Cytidylate kinase is an enzyme that phosphorylates CMP to CDP. The site bound here by a nanobody was mostly helical, with leucines and tyrosines set among charged side chains. All structures and binding effects described here are computational predictions, not measurements.

Target sequence: MQNIITISRQYGSGGRQIGQELAKRLQVPYYDKQLVALAAKRSGISETFFHSADERHASSLLYSLVMGNYCFGMPSVTTNLPLNDQLFLLQEQIIKEAAQKGPCVIVGRCADYILRSHPHVFRVFLHADRDFRIQHAINDYGISPQKAPETIDKIDKERAAYCNFYTSQRWGNAANYDLCLNTTHIGLEGAVQLIIDASNMNQD

Starting nanobody: EVQLVESGGGLVQPGRSLTLSCAASGFRIGLFLMGWYRQAPGKQRELVAAIYLEESDEADSVKGRFTISRDNAKNSIYLQMNSLRPEDTALYYCAAPYDDTNENYWGQGTQVTVSS

Backbone model:
């Protein structure tokens, strides 16, 4: 029986690419921040959560995808919540619905916590040496060499703050996960194979 | 340095087609959500189409007429615009989010004008 695999990761560790390849190899759906947002738009769930546009966020492609053609001002259970709380609740609902449909791979968004009680979840944390993560950010993500060290720290701090706030757990603490991998030297292929092998060992 | 360069705009008659291109440099577009926006004179900028991995979508106002596509080898996205109407007249922008931020990188835009 295939598991739901959740991947939390340091910025620049290759977590999205590993998650994508893992989902392809297991022939299951793949979700990350952007695909959770698209699922919310397609399902109409985001219409129930949002009634206003934040002008600073209006130009964001991700924000526009979530807020797209939905009618502002419609009643919602979340009308008075800050935007981040509304996004968390929306993402939580989408992640739970994805898990109900069957095995999948979910990268980020506190999916390890959200699905912690799911009977078939395998929780992974990916990290890598700082210099490796800096180079990955420069080469693949287009971060300037001057900004990359600070960007790495900022994004990881923001990920930790987001998950710690909504889960009361320490992001990246080994006790939260079934497997933690340093990806610096094992590469994408090695990480994918290790995750598959480890997830299959505990099939009850 | 991230750059997005749009091309392919022009003046066309109603009912005709155009293909817009957006060439990206400084990052791998296959790792990011990419999109097309447009802004008509006196109007707010609106999302027209978006593409990420194996998924794409177009705004209801253009669905069935416009199609977004991506070529990872050329690091480019495209917008095929069929059955063009005068209301499609706008400045068209390519956009990419800056990873986990809500900030976008924008191109300078390419003008599409549909008139007889």
């Amino acid at each position: 029986m295939q598991n739901i695999i959740t991947i939390s990761r340091q910025y620049g560790s290759g977590g999205r690419q590993i998650g994508q390849e893992l989902a392809k190899r297991l022939q299951v759906p793949y979700y990350d921040k952007q695909l959770v947002a698209l699922a919310a738009k397609r399902s109409g769930i985001s219409e129930t959560f949002f009634h206003s546009a934040d002008e600073r966020h209006a130009s964001s492609l991700l924000y526009s995808l979530v807020m797209g053609n939905y009618c502002f001002g419609m009643p919602s259970v979340t009308t008075n919540l800050p935007l981040n709380d509304q996004l968390f609740l929306l993402q939580e609902q989408i992640i739970k619905e994805a898990a109900q449909k069957g095995p999948c791979v979910i990268v980020g968004r506190c999916a390890d916590y959200i699905l912690r009680s799911h009977p078939h979840v395998f929780r992974v944390f990916l990290h890598a040496d700082r210099d490796f993560r800096i180079q990955h950010a420069i080469n693949d993500y287009g971060i300037s060499p001057q900004k990359a060290p600070e960007t790495i720290d900022k994004i990881d701090k923001e990920r930790a703050a987001y998950c710690n706030f909504y889960t009361s757990q320490r992001w990246g603490n080994a006790a939260n996960y079934d497997l933690c991998l340093n990806t610096t030297h094992i590469g994408l292929e090695g990480a994918v194979q290790l995750i598959i092998d480890a997830s299959n060992m505990n099939q009850d | 340095e991230v750059q997005l360069v749009e091309s392919g705009g022009g003046l066309v008659q109603p009912g005709r087609s155009l293909t817009l291109s957006c060439a990206a440099s400084g990052f791998r577009i296959g790792l990011f959500l990419m999109g097309w926006y447009r802004q008509a004179p006196g109007k707010q900028r609106e999302l027209v189409a978006a593409i990420y991995l194996e998924e794409s979508d177009e705004a209801d106002s253009v669905k069935g007429r416009f199609t977004i596509s991506r070529d990872n080898a050329k690091n480019s996205i495209y917008l095929q615009m069929n059955s063009l109407r005068p209301e499609d007249t706008a400045l068209y922008y390519c956009a990419a989010p800056y990873d986990d931020t809500n900030e976008n990188y924008w191109g300078q835009g390419t003008q599409v004008t549909v008139s007889s």

Residues are numbered sequentially along each chain, not by an antibody scheme. At the start, the binder's CDR1 lay against target D140 and Y141, CDR2 covered the region around target D32, L35 and R42, and CDR3 reached target Y11, R16 and R159. Every replacement was in the binder, and each trial was made on the best design so far and compared with it.

## Trial 1: D100Y+N102S

With D100Y+N102S, predicted binding stayed about level, and the starting design was retained. In CDR3, D100 had formed a salt bridge with target R159, whereas the tyrosine only grazed target K33, K154 and I155 in a shifted pose. Position 102 made no lasting contact either way. That salt bridge seemed dispensable in this setting.

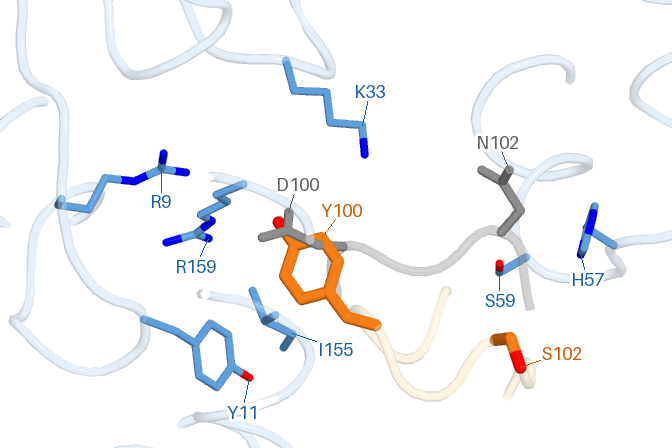
D100Y+N102S, with old side chains in gray, new ones in orange and target residues, including K33, I155 and R159, in blue. Each close-up shows one of several predicted models, with close polar atoms joined by dashes; the text counts only contacts that most of the models share.

## Trial 2: E58Y+D99R

Computationally, the binder carrying E58Y+D99R bound more favorably, and both replacements were carried forward. In CDR3, D99 gave up a hydrogen bond to target Y11 and a salt bridge with target R16, while binder D100 switched from target R159 to Y11. Neither R99 nor Y58, in CDR2, held a steady contact, so the contacts do not explain the gain.

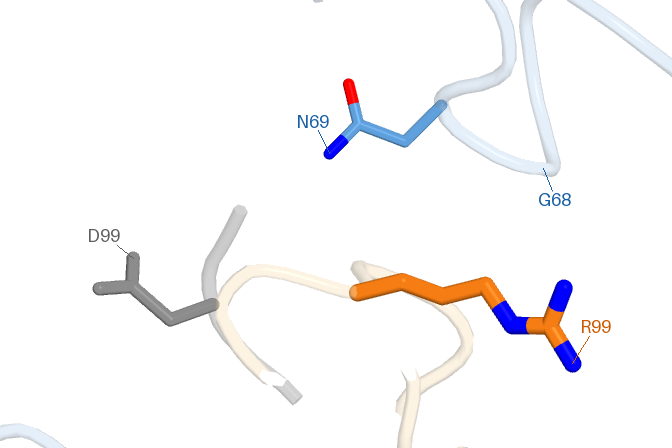
D99R near target G68 and N69, with the old binder laid onto the new pose.

## Trial 3: F32R+P97V

Introduced into the binder, F32R+P97V gave a much lower predicted affinity. In CDR1, F32 had rested against target Y141, and arginine instead hydrogen-bonded to that residue's backbone. V97 in CDR3 gained contact with target L65, but the pose moved and binder L31 and D100 lost their hydrogen bonds. Losing the aromatic packing may have been costly, though neither replacement was tested alone.

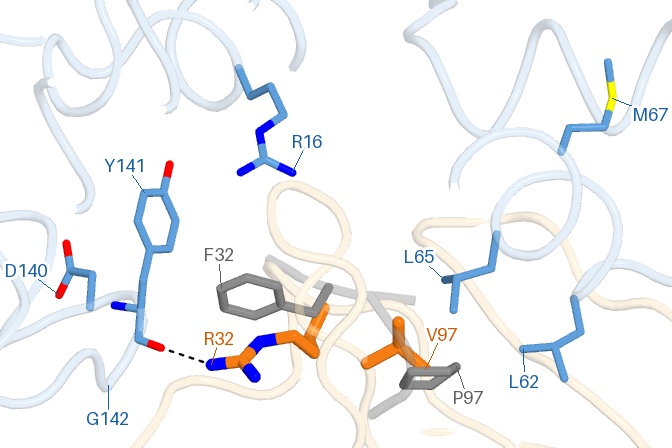
F32R+P97V with target R16, L65, D140 and Y141.

## Trial 4: Y52A+L53T

Given Y52A+L53T, modelled binding dropped sharply. In CDR2, Y52 had hydrogen-bonded to target R16 and D32 while lying against D32, Q34 and L35, and binder L53 had touched target Q20 and Y30. The variant could not be placed reliably. The two smaller side chains probably left this partly polar, partly hydrophobic patch unfilled.

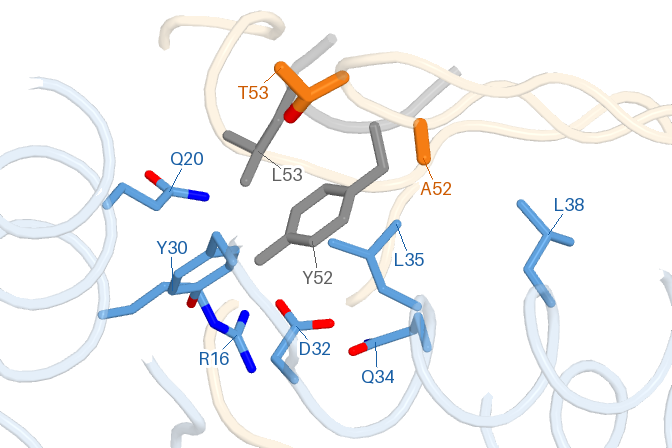
Y52A+L53T with target R16, Q20, Y30, D32, Q34 and L35.

## Trial 5: L33I+R99G

The binder carrying L33I+R99G was computed to bind comparably to the best design so far, and was not kept. In CDR1, L33 had only brushed target Q34, while I33 made a backbone hydrogen bond to it and sat against Q34 and L38. G99 hardly reached the target. The shifted pose lost polar contacts elsewhere, including that of binder Y52 with target R16, so gains and losses may have cancelled.

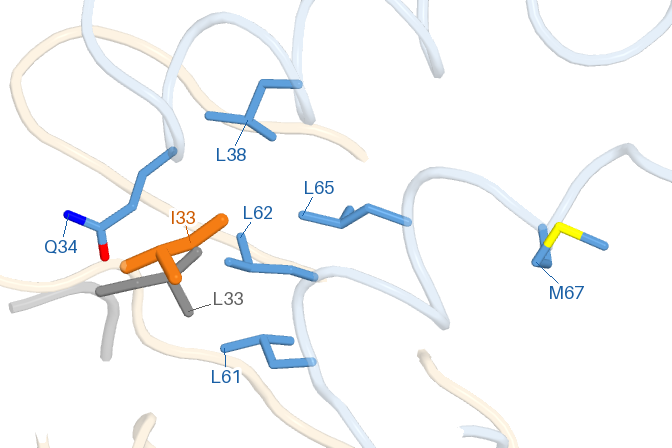
L33I among target Q34, L38, L62 and L65.

## Trial 6: D57K+R99D

D57K+R99D severely compromised the predicted affinity. Neither D57 in CDR2 nor R99 had a steady partner beforehand, and the variant yielded no trustworthy pose. The starting design had accommodated D99, which casts suspicion on D57K. There, D57 had paired with target K41, so a lysine might have met repulsion.

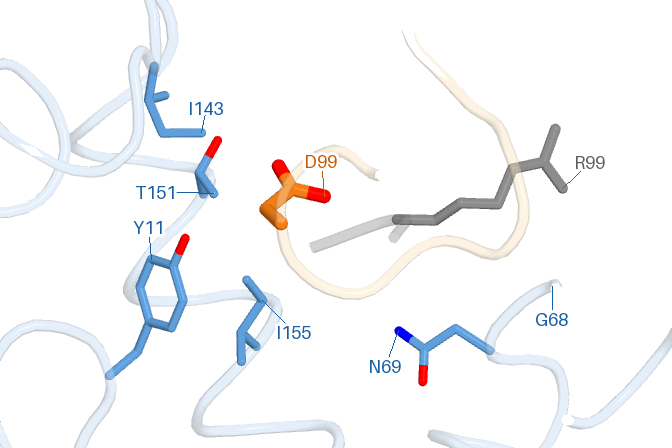
R99D near target Y11, N69 and I143, with the variant laid onto the earlier design's pose.

## Trial 7: R28H+D100V

With R28H+D100V, predicted binding fell steeply. R28 in CDR1 had held target D140 through a backbone hydrogen bond, packing and a salt bridge, and binder D100 had hydrogen-bonded to target Y11. Histidine is shorter than arginine and mostly neutral, and valine's side chain cannot hydrogen-bond. Either change could have mattered, and the new pose was too uncertain to tell.

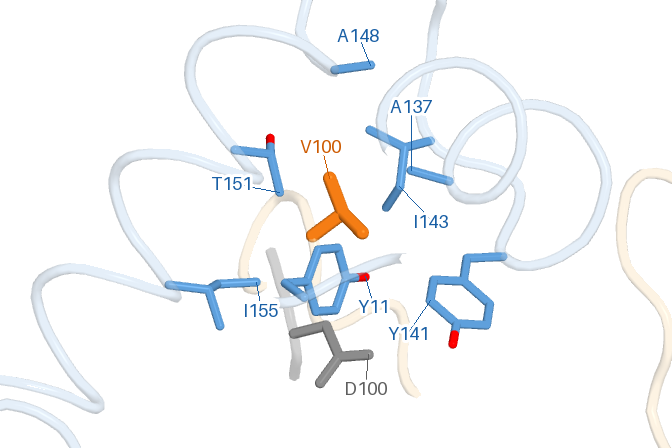
D100V near target Y11, Y141 and I155, with the variant superimposed on the earlier design's pose.

## Trial 8: D57R+D100V

In the model, the binder carrying D57R+D100V bound far less favorably. No dependable pose emerged. D57 had no steady contact to lose, whereas valine removed the carboxylate with which D100 could bond to target Y11. The pair also made the binder more positive, which may suit a site rich in lysine and arginine poorly.

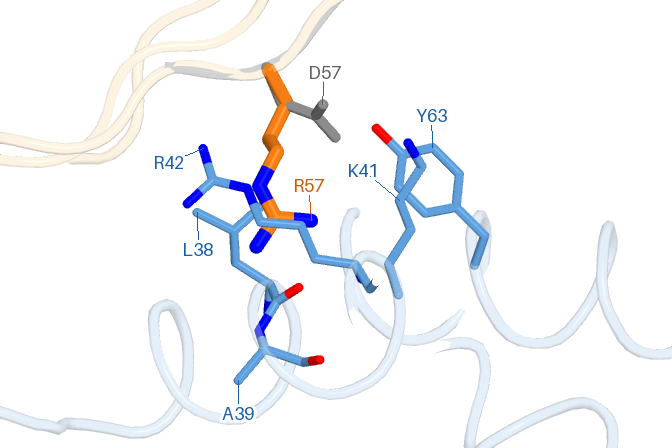
D57R near target L38, K41 and R42, with the variant laid onto the earlier design's pose.

## Trial 9: F32K+Y58Q

Introducing F32K+Y58Q left the expected affinity greatly reduced. The variant's placement was unresolved, but of the two old residues only F32 had a steady contact, with target Y141. As in trial 3, a flexible cation had replaced the ring, which suggests, without isolating it, a need for aromatic packing there.

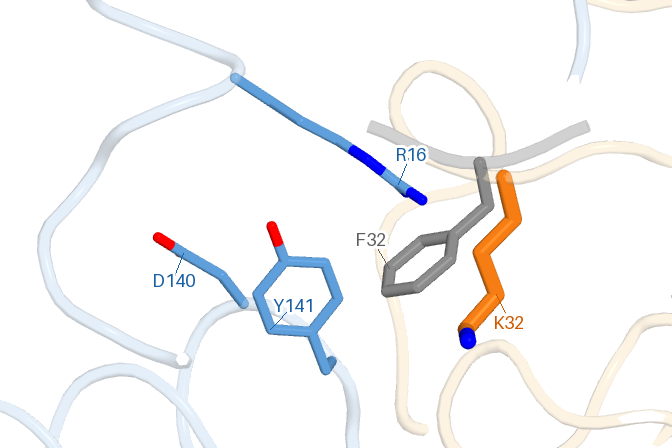
F32K with target R16, D140 and Y141.

## Trial 10: Y52M+E55K

Given Y52M+E55K, computed binding dropped a long way. No reliable complex was obtained. Methionine lacks the ring and hydroxyl that Y52 had presented to target R16, D32, Q34 and L35. Also in CDR2, E55 had touched target L38 and formed a salt bridge with R42, a partner that lysine would tend to repel. Both replacements plausibly contributed.

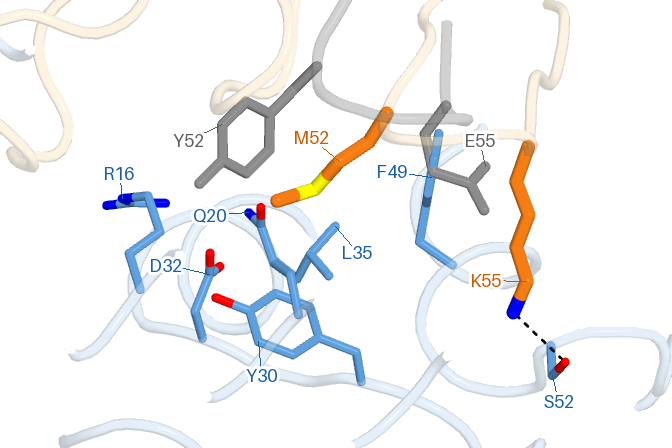
Y52M+E55K with target R16, Y30, D32 and L35.

## Trial 11: R28N+Y98N

Computationally, the R28N+Y98N variant compared unfavorably with the best design so far. N28 kept only a glancing contact with target D140, which arginine had gripped. In CDR3, Y98 had leaned on target N69, while N98 merely skimmed Y11, Y141 and I143. The pose shifted and binder D100 lost its hydrogen bond to target Y11. New packing by binder L33 and Y37 apparently did not compensate.

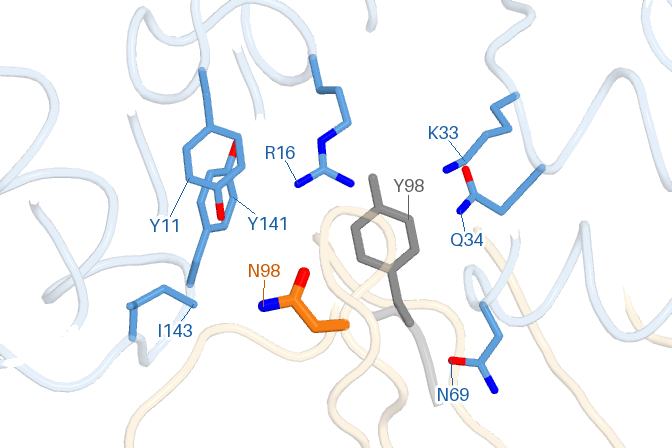
Y98N with target Y11, N69, Y141 and I143.

## Trial 12: L53F+S56T

Introduced into CDR2, L53F+S56T improved the predicted affinity, and both were carried forward. F53 kept leucine's contacts with target Q20 and Y30 and extended to K24 and L35, as a broad ring can across aliphatic surfaces. T56 made a backbone hydrogen bond to target R42, which serine had scarcely reached. Either gain could have outweighed the contacts lost by binder L31 and Y52.

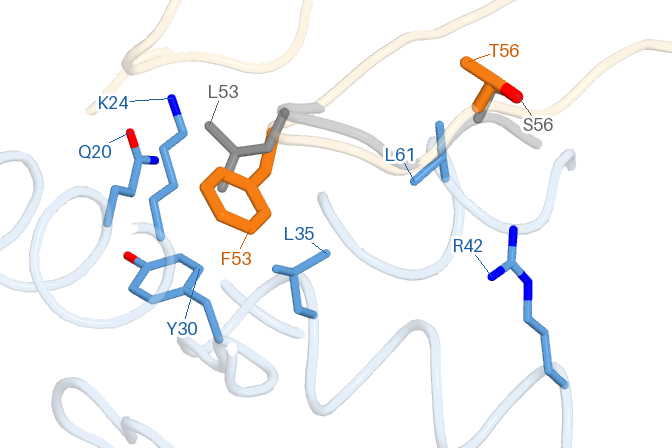
L53F+S56T with target Q20, K24, Y30, L35 and R42.

## Trial 13: D57M+D100L

With D57M+D100L, modelled binding fell heavily. D100 had by now a salt bridge with target R16 as well as its hydrogen bond to Y11, and a leucine side chain can form neither. D57 again had no steady partner, and the variant could not be positioned with confidence. No positive residue was added this time, so simply losing one or both acids may have been harmful.

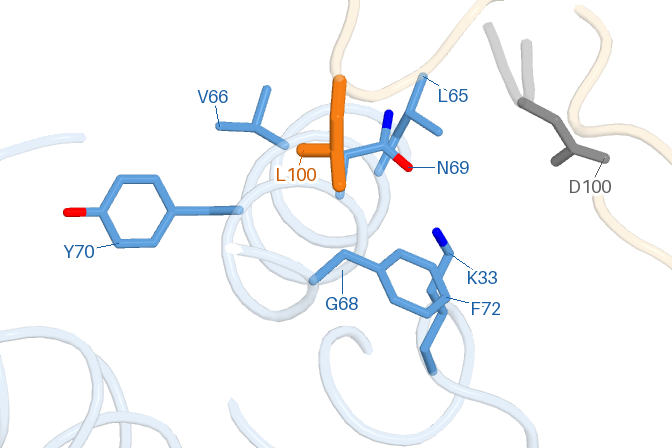
D100L near target K33, L65 and N69, with the variant superimposed on the earlier design's pose.

## Trial 14: R28N+P97F

The binder carrying R28N+P97F was predicted to bind about as well as the best design so far, which stayed unchanged. N28 preserved the backbone hydrogen bond and packing with target D140, and F97 met target L65 as proline had. Binder Y98 gained contacts with target Y11 and Y141, while binder T56 lost its bond to R42. Arginine thus appeared not to be essential at position 28.

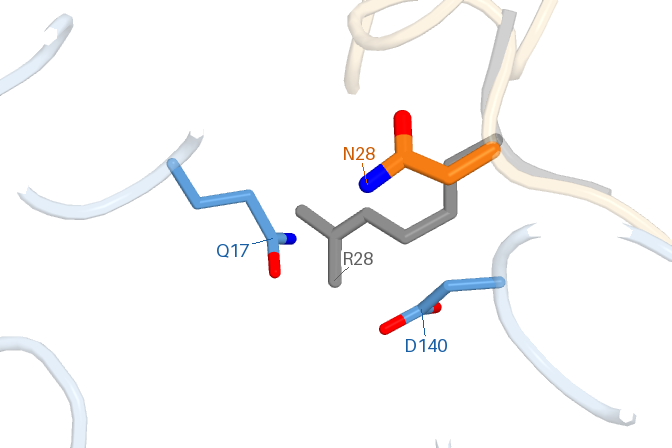
R28N with target Q17 and D140.

## Trial 15: Y52N+D57T

Y52N+D57T gave a far poorer computed affinity. Y52 had hydrogen-bonded to target D32 and covered Q34 and L35, and asparagine, though polar, is probably too small to do both. D57 had no steady contact, and the new pose was uncertain. This third loss on replacing Y52 pointed to the tyrosine, but D57T could have shared the blame.

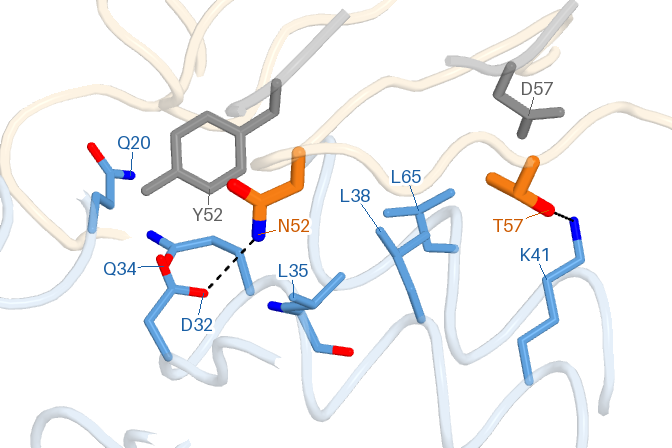
Y52N+D57T with target D32, Q34, L35 and K41.

## Trial 16: P97Y+R99D

Given P97Y+R99D, predicted binding rose, and both replacements were kept. In a shifted pose, Y97 lay across target S60, L61 and L62, whereas proline had touched L65. D99 traded arginine's hydrogen bond to the target Y141 backbone for a salt bridge with R16 and contact with Q34. Binder D100 released target R16, and binder Y98 took over its hydrogen bond to Y11. Broader packing and the new charge pairing may both have helped. R99D was evidently not harmful in every setting, adding to the suspicion of D57K in trial 6.

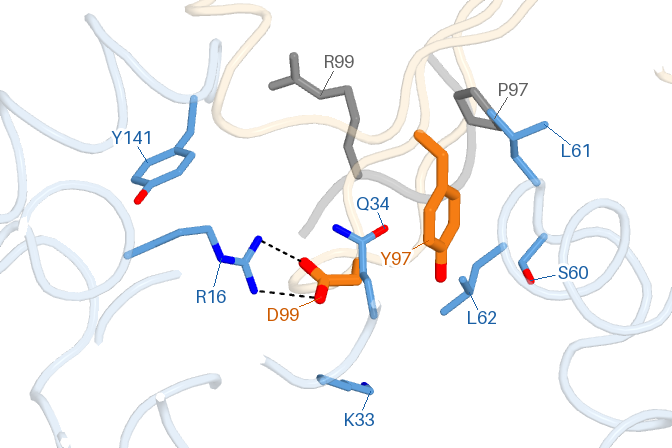
P97Y+R99D with target R16, Q34, S60, L61 and L62.

## Trial 17: F53L+Y97D

Computationally, the binder carrying F53L+Y97D bound less favorably, and it was set aside. L53 lost the ring's reach to target K24 and L35. D97 hydrogen-bonded to target S60 and the L62 backbone and still touched L61, but binder Y98 and D99 lost their polar links to target Y11 and R16. The new hydrogen bonds seemingly did not repay these losses and the removal of two rings.

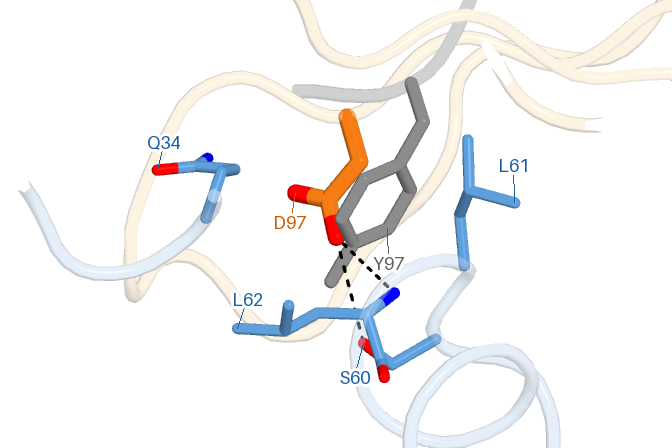
Y97D with target Q34, S60, L61 and L62.

## The resulting design

The best design overall came from trial 16 and was predicted to bind far better than the start, with moderate confidence in its interface. It differed from the start by L53F+S56T+E58Y+P97Y, position 99 having returned to aspartate.

Final nanobody: EVQLVESGGGLVQPGRSLTLSCAASGFRIGLFLMGWYRQAPGKQRELVAAIYFEETDYADSVKGRFTISRDNAKNSIYLQMNSLRPEDTALYYCAAYYDDTNENYWGQGTQVTVSS

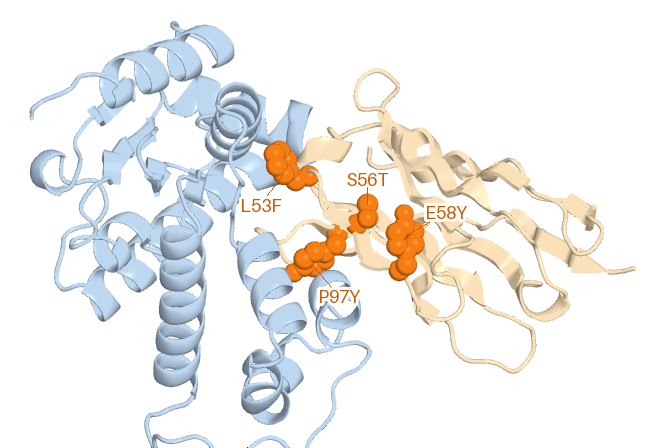
The whole final complex, with the target in pale blue, the binder in pale orange and side chains that differ from the start as orange spheres.

Against this target, the predictions favored aromatic packing flanked by acids, although paired replacements make each single assignment an inference. The binder's rings were F32 against target Y141, Y52 at target D32, Q34 and L35, F53 across target Q20, K24, Y30 and L35, Y97 along target S60 to L62, and Y98 at target Y11. Binder E55, D57, D99 and D100 finally paired with target R42, K41, R16 and R159, respectively. Binder positions 28 and 99 accepted more than one kind of side chain.

The predictions disfavored variants with a cation at binder position 32, 55 or 57, a non-aromatic residue at 52, or an aliphatic one at 100. They favored keeping aspartate at 57, even though its salt bridge came and went.